The target is a LuxR-family two-component transcriptional regulator from Chitinophagaceae, possibly just one domain of it.

Target sequence: MPDTRYIAIVDDHTMFRKGLAALVNLFPRYEVLFQASDGREMIERLKYQRLPDIILLDVTMPRMDGYEAAEWLRQHQPDIHVLALSTMESEIAIIKMIRHGAKGYILKDAEPEELKLAFDEVCSRGFFFNDLVTRKVMQSISQLVNENSPLHALVKLSQRELEFIRRACSEKSYQEIAKEMFVSERTVDGYREALFRKLNVSTRVGLVLYAVKHNLVVI

Starting minibinder sequence: MKVIVTKNVSKIVDTKRDAAIVVYKILNETGGDINAELKELEVEEKDGKYYVEAEMNVVVEVEQ

Structure prediction before any mutation:
């Protein structure tokens, strides 16, 4: 009998996470080792439990997002296979998770059979690259090396900078945005200044037009 | 003193998926290290194979 493989699930959506754990525990030879609601809790559990073989890692989480968590794992626990879980098909999200060490990227609406296949392939081959990931990686090649391309700049943006962009595409004042993001107005000023520099825009209107043009928001 | 060192990768693989995996490894090497910059990355399909070529510039601190 092959040995049991251990899975950890890191996702801030409680009902989804618990349902996913129940599903995974139905897979032969797989068992959920622990669940965590964010990257900080994940790190704490890794200190006091055996290491999982695979971590299913949500991309969008509070306090420590999926990109930060993936990077920490790449640096501190490189033998653990990270599989990203997301509702997003965006080229940016996929490429960023890959750059931070994810071995695969799975949509949260994927069929259970795809998740099982992903576990099997990651354990046997070290990667699960479905048609989505393969296509996005291959399509992005020229943009990733072009310093003037939007993709080149966008993959270097933090999740907090991306969240700021989405909220700035509204009628909200910067003070209201700071309140919603639980940061100071000084911090929001920092996001704005960094984004104006990185994206080569000079006004909030310019930032909004950039975001719409590159599909960072839905109006 | 900081100097730039050029690193090159050349791989031939049989499938588009395997080419994407090679590209993934290259992106991963440059994704978390601010001292590494991807300069060139090309994938060419020829005669049923995929040729992956990459050039990265790595900034290295030299003692003195």
């Amino acid at each position: 009998m092959p040995d049991t493989r251990y899975i950890a699930i890191v996702d801030d959506h409680t009902m989804f996470r618990k349902g996913l754990a129940a599903l995974v525990n139905l897979f032969p030879r797989y068992e959920v080792l622990f669940q965590a609601s964010d990257g900080r809790e994940m790190i704490e559990r890794l200190k006091y439990q055996r290491l999982p073989d695979i971590i299913l890692l949500d991309v969008t989480m509070p306090r420590m997002d999926g990109y930060e968590a993936a990077e920490w794992l790449r640096q501190h626990q490189p033998d653990i296979h990270v599989l990203a879980l997301s509702t997003m098909e965006s080229e940016i999200a996929i490429i960023k998770m890959i750059r931070h060490g994810a071995k695969g990227y799975i949509l949260k609406d994927a069929e259970p059979e795809e998740l099982k296949l992903a576990f099997d392939e990651v354990c046997s081959r070290g990667f699960f690259f479905n048609d989505l990931v393969t296509r996005k990686v291959m399509q992005s090649i020229s943009q990733l090396v072009n310093e003037n391309s939007p993709l080149h700049a966008l993959v270097k943006l933090s999740q907090r900078e991306l969240e700021f962009i989405r909220r700035a595409c509204s009628e909200k004042s910067y003070q209201e945005i700071a309140k919603e993001m639980f940061v100071s107005e000084r911090t929001v000023d920092g996001y704005r200044e960094a984004l104006f520099r990185k994206l080569n825009v000079s006004t909030r209107v310019g930032l909004v037009l950039y975001a719409v043009k590159h599909n960072l928001v839905v109006i | 003193m900081k100097v730039i060192v050029t690193k090159n990768v050349s791989k031939i693989v049989d499938t588009k998926r395997d080419a994407a995996i090679v590209v993934y490894k290259i992106l991963n090497e440059t994704g978390g290290d601010i001292n590494a910059e991807l300069k060139e990355l090309e994938v060419e399909e020829k005669d049923g194979k995929y040729y992956v070529e990459a050039e990265m510039n790595v900034v290295v601190e030299v003692e003195q």

All structures and outcomes here are computed predictions, and none has been checked by experiment.

## Design 1: Ile34Thr

Does Ile34Thr make the starting binder bind the target better?

Result: Yes, predicted binding rises sharply. The starting binder has no reliable modelled placement on the target. Threonine makes this loop position more polar but forms no consistent target contact, so contacts do not explain the gain. This design becomes the parent sequence, the one on which further substitutions are made and judged.

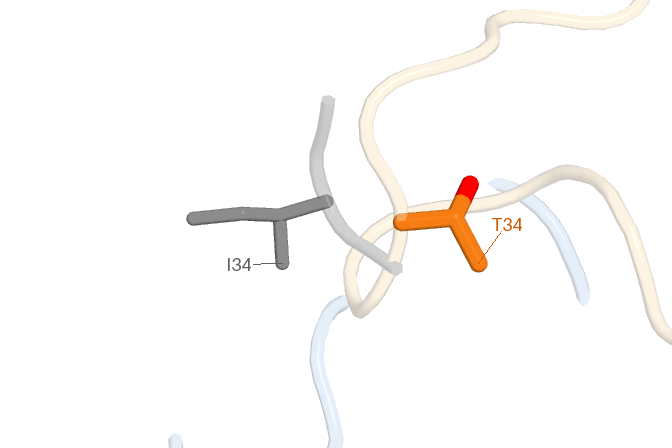
Ile34Thr, with the old side chain gray and the new one orange; target residues, blue in these close-ups, are too distant to appear here. The close-ups each come from a single predicted structure, whose polar contacts are dashed; the description keeps to bonds found in a majority of the models.

## Design 2: Ala19Val

Is Ala19Val a help, a hindrance or neither?

Result: A large predicted help. Both side chains rest against target Met138 from the binder's first helix, and the larger valine may fit that greasy surface better. Elsewhere, binder Tyr24 gains contact with target Gly101 and Lys103, and binder Leu27 with target Arg99, while binder Lys16 and Ala20 lose contacts. Val19 joins the parent sequence.

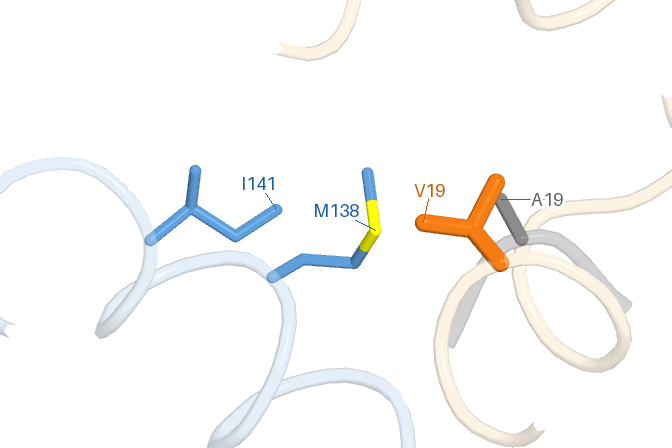
Ala19Val beside target Met138 and Ile141.

## Design 3: Tyr24Gly

Assume Tyr24Gly is introduced. Is binding predicted to drop?

Result: No, it is predicted to rise. The helix tyrosine lies against target Ile98, Gly101, Lys103, Phe127 and Phe129 and hydrogen-bonds to the Gly101 backbone, whereas glycine only grazes the site. However, binder Ala20, Val23 and Lys25 gain contacts with target Thr134, Ile141 and Phe127, respectively. Removing the ring may let the helix settle better, despite some losses elsewhere. Gly24 is carried forward.

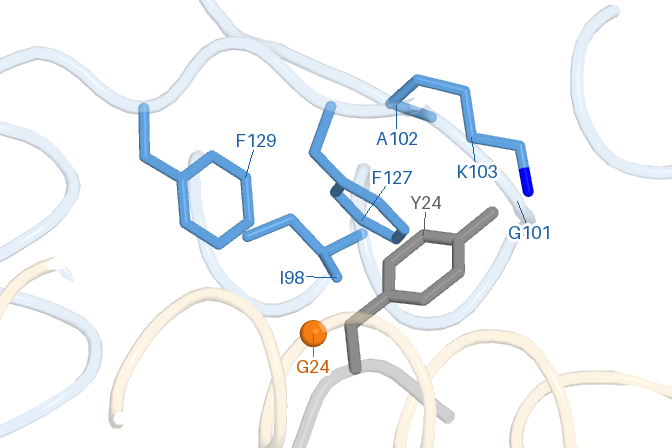
Tyr24Gly among target Ile98, Gly101, Lys103, Phe127 and Phe129.

## Design 4: Thr30Asn

Does Thr30Asn improve binding?

Result: No, predicted binding is worse. Either helix residue only brushes target Arg99, but backbone hydrogen bonds from binder Asn28 to target Arg74 and from binder Asp33 to target Gln75 disappear. The harm therefore seems indirect, and Thr30 stays.

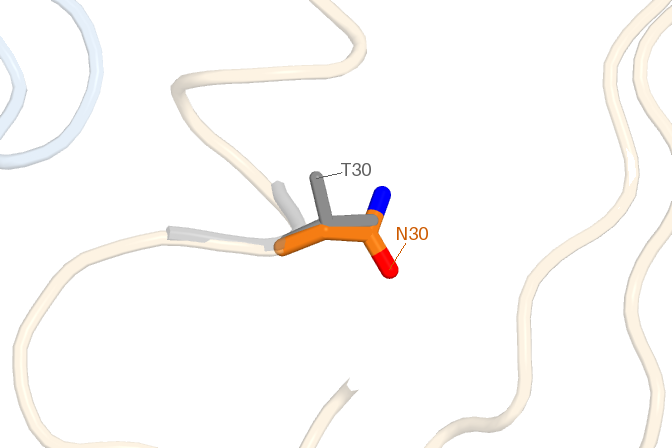
Thr30Asn, with no target residue near enough to show.

## Design 5: Arg17Tyr

What is the verdict on Arg17Tyr: help, hindrance or neither?

Result: Neither, by prediction. The helix arginine hydrogen-bonds to the backbone of target Phe129, while tyrosine presses against that residue instead. One interaction may offset the other. The parent sequence keeps Arg17.

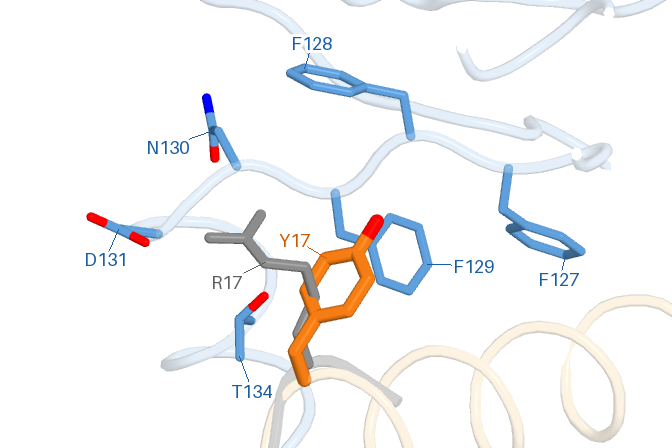
Arg17Tyr near target Phe127, Phe129 and Thr134.

## Design 6: Arg17His

Suppose Arg17His is made. Is binding expected to fall?

Result: No, it is expected to stay about level. Histidine preserves the hydrogen bond to the target's Phe129 backbone and also leans on that residue. The added contact brings no evident benefit, suggesting a tolerant position. Arg17 remains.

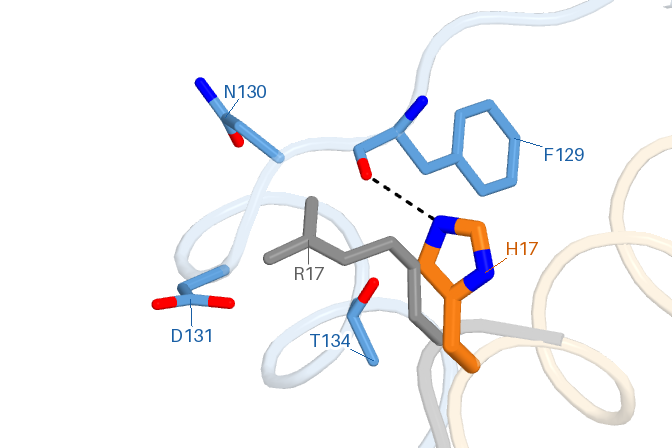
Arg17His near target Phe129, Asn130, Asp131 and Thr134.

## Design 7: Leu38Trp

Does Leu38Trp give a stronger binder?

Result: No, predicted binding is much weaker. Leucine, on the binder's second strand, touches target Val145, and tryptophan reaches Leu144 as well. Yet binder Asp33 loses its backbone hydrogen bonds to target Glu71 and Gln75, perhaps because the bulky ring displaces the nearby loop. Leu38 is retained.

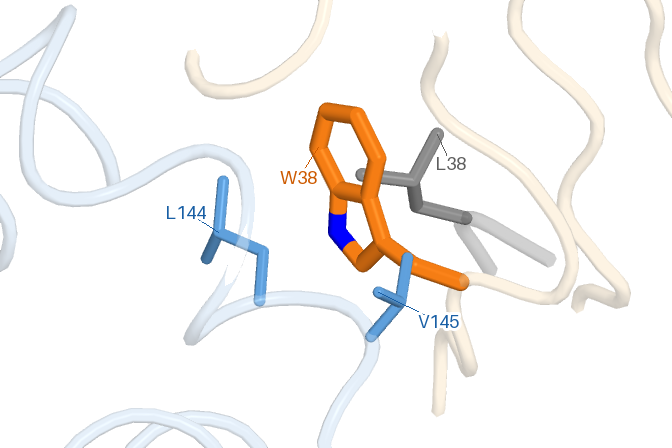
Leu38Trp beside target Leu144 and Val145.

## Design 8: Gly24Pro

Would Gly24Pro help, hinder or do neither?

Result: It is a major hindrance in the model. Proline meets target Phe127 and Phe129 more fully than glycine does, but binder Ala20 loses target Phe129 and Val137, and binder Lys16 loses target Met138. Proline cannot donate a backbone hydrogen bond and probably distorts the helix. Gly24 stays.

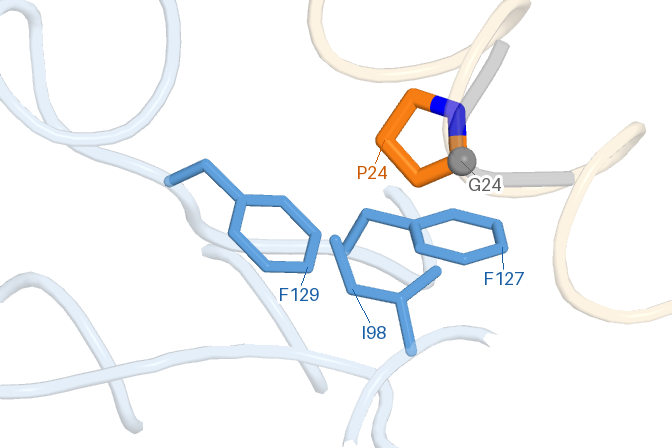
Gly24Pro facing target Ile98, Phe127 and Phe129.

## Design 9: Ile21Val

With Ile21Val in place, is binding predicted to drop?

Result: No, it is predicted to hold roughly steady. The helix isoleucine spans target Phe127 and Phe129, while the shorter valine reaches only Phe127. The second contact appears dispensable, but the parent sequence keeps Ile21.

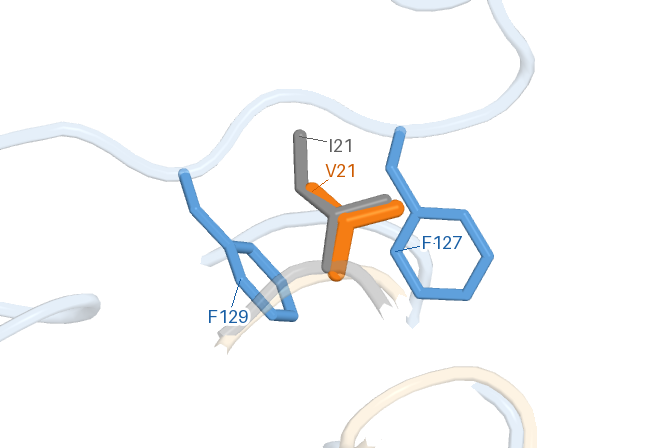
Ile21Val beside target Phe127 and Phe129.

## Design 10: Gly32Leu

Does the binder hold the target better with Gly32Leu?

Result: No, modelled binding declines. The loop glycine only skims the target, whereas leucine contacts target His100, Leu157 and Ser158 and makes a backbone hydrogen bond to Arg74. Meanwhile, binder Asn28 and Gly31 lose their backbone bonds to target Arg74, and binder Asp33 loses its bond to target Glu71. The loop may need glycine's flexibility, and Gly32 is kept.

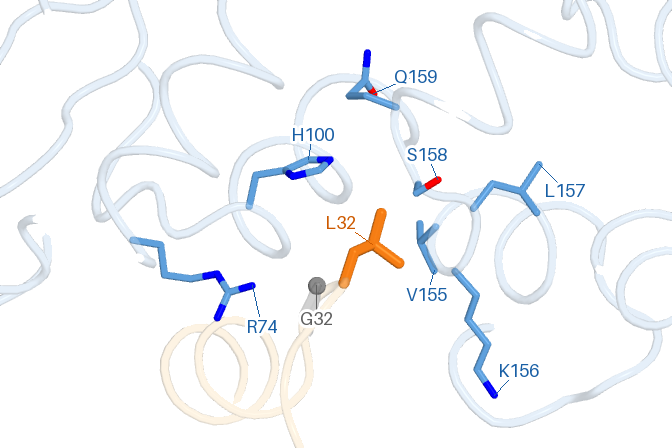
Gly32Leu near target Arg74, His100, Leu157 and Ser158.

## Design 11: Val43Ala

Is Val43Ala helpful, harmful or neutral for binding?

Result: About neutral, as computed. Valine on the second strand sits against target Ile141, which alanine hardly reaches. This hydrophobic contact seems to contribute little. Val43 remains.

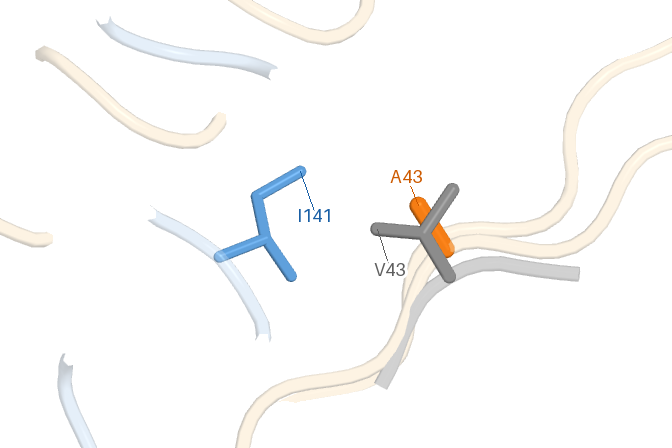
Val43Ala beside target Ile141.

## Design 12: Asp33Ala

Assume Asp33Ala is introduced. Is binding expected to weaken?

Result: No, little change is predicted. Alanine removes a negative charge close to target Glu71, along with the side-chain contact there, but preserves the loop's backbone hydrogen bonds to target Glu71 and Gln75. The backbone likely matters more than the side chain here. Asp33 stays.

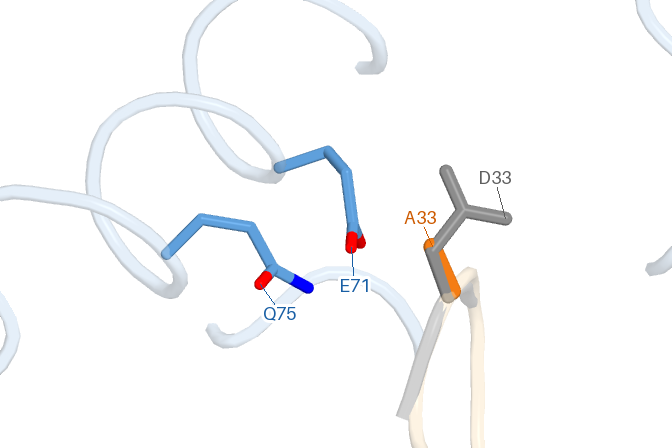
Asp33Ala near target Glu71 and Gln75.

## Design 13: Thr30Arg

Does Thr30Arg raise binding?

Result: No, predicted binding goes down. Where threonine scarcely meets target Arg99, arginine puts a like charge beside it. Binder Leu27 loses contact with that residue, and backbone bonds to target Arg74 and Glu71 vanish. Repulsion may contribute, but neutral asparagine also fares worse, so threonine may additionally support the local shape. Thr30 is retained.

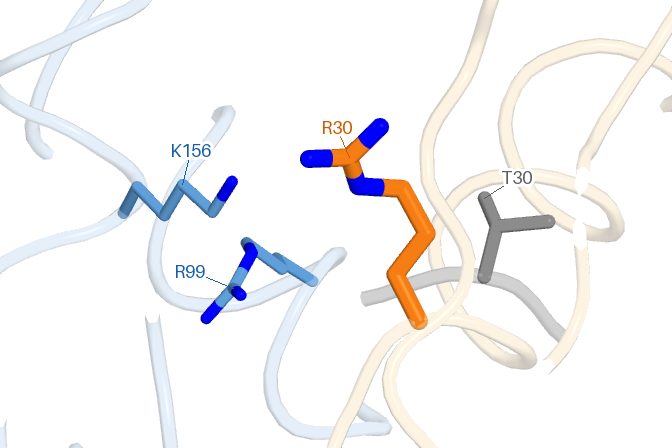
Thr30Arg near target Arg99 and Lys156.

## Design 14: Leu38Tyr

How does Leu38Tyr rate: a help, a hindrance or neither?

Result: A predicted hindrance. Tyrosine touches target Val145 just as leucine does, so the contacts offer no explanation. Together with the tryptophan result, this suggests that large aromatic rings fit poorly here. Leu38 stays.

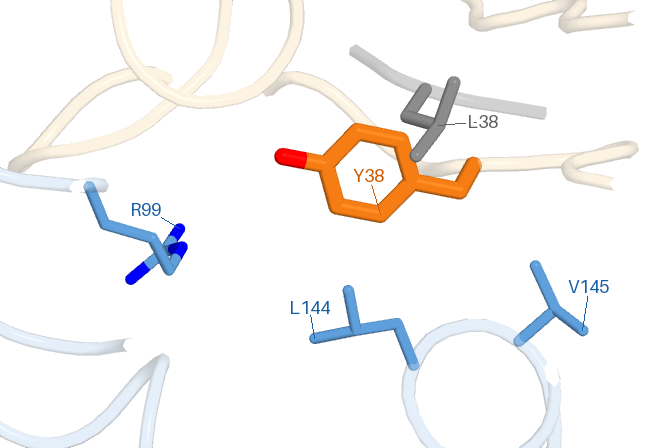
Leu38Tyr near target Arg99, Leu144 and Val145.

## Design 15: Ala20Glu

If Ala20Glu is made, is binding predicted to drop?

Result: Yes, it is predicted to drop steeply. The helix alanine nestles among target Phe129, Thr134 and Val137, and with glutamate the binder can no longer be placed reliably. A longer, charged side chain probably cannot fit this tight, largely nonpolar spot. Ala20 is kept.

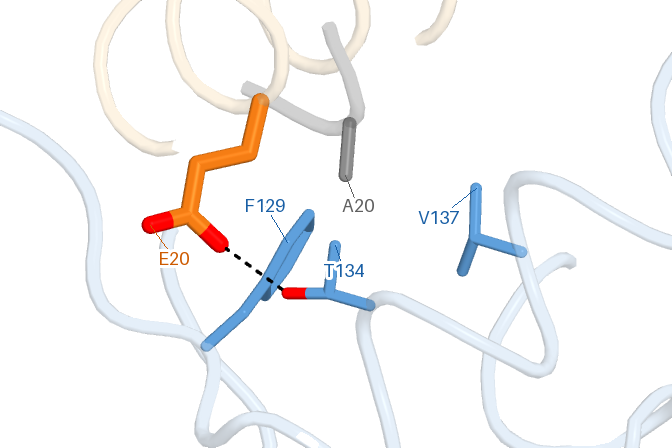
Ala20Glu at target Phe129, Thr134 and Val137.

## Design 16: Lys39Phe

Does Lys39Phe make the binder bind better?

Result: No, computed binding is worse. Both side chains make only marginal contact with target Val145 from the second strand, so the hydrophobic ring finds no new partner. Binder Asn28 loses its backbone bond to target Arg74, and binder Asp33 stops resting on target Glu71, for no obvious reason. Lys39 remains.

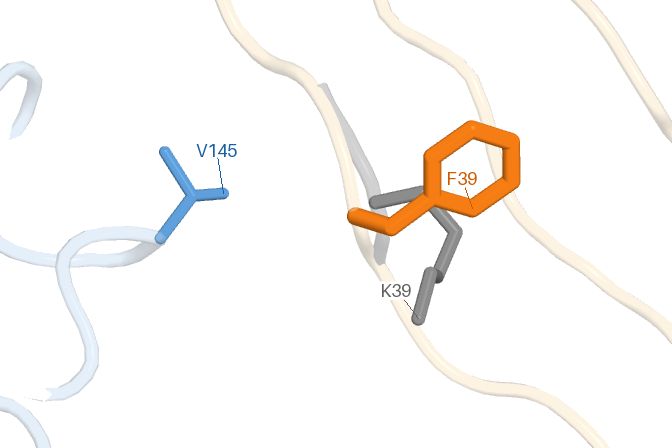
Lys39Phe near target Val145.

## What the predictions favor

The best design overall is design 3, carrying Ala19Val + Tyr24Gly + Ile34Thr. Its interface is confidently modelled, and its predicted binding is far better than that of the starting binder.

Final sequence: MKVIVTKNVSKIVDTKRDVAIVVGKILNETGGDTNAELKELEVEEKDGKYYVEAEMNVVVEVEQ

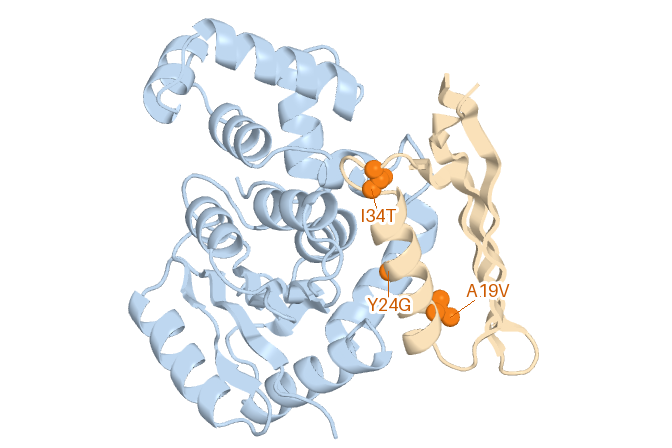
The whole final complex, with the target pale blue, the binder pale orange and the side chains that differ from the start as orange spheres.

The predictions favor a binder helix lying close against the target's hydrophobic surface. Binder Val19 meets target Met138, Val23 meets target Val137 and Ile141, and Leu27 meets target Ile95, Ile98, Arg99 and Leu144. Small residues suit the helix where it faces target Phe129: alanine at binder position 20 and glycine at 24.

Polar contacts anchor the end of the helix and the following loop. Binder Asn28 hydrogen-bonds to target Lys103 and the backbones of Ile98 and Ala102, while the binder backbone at 28, 31 and 33 bonds to target Arg74, Glu71 and Gln75. Around these anchors, the models prefer Thr30, Gly32 and Thr34, which rests on target Arg74 in the final complex. On the binder's strand, Leu38 suits target Val145, and Leu41 and Val43 cover target Ile141. Binder positions 17, 21, 33 and 43 tolerate the substitutions tried.

The predictions argue against glutamate at binder position 20, proline or tyrosine at 24, asparagine or arginine at 30, leucine at 32 and aromatic rings at 38 or 39. Extra contact at one position tends not to pay when it costs the helix its fit or the loop its backbone hydrogen bonds.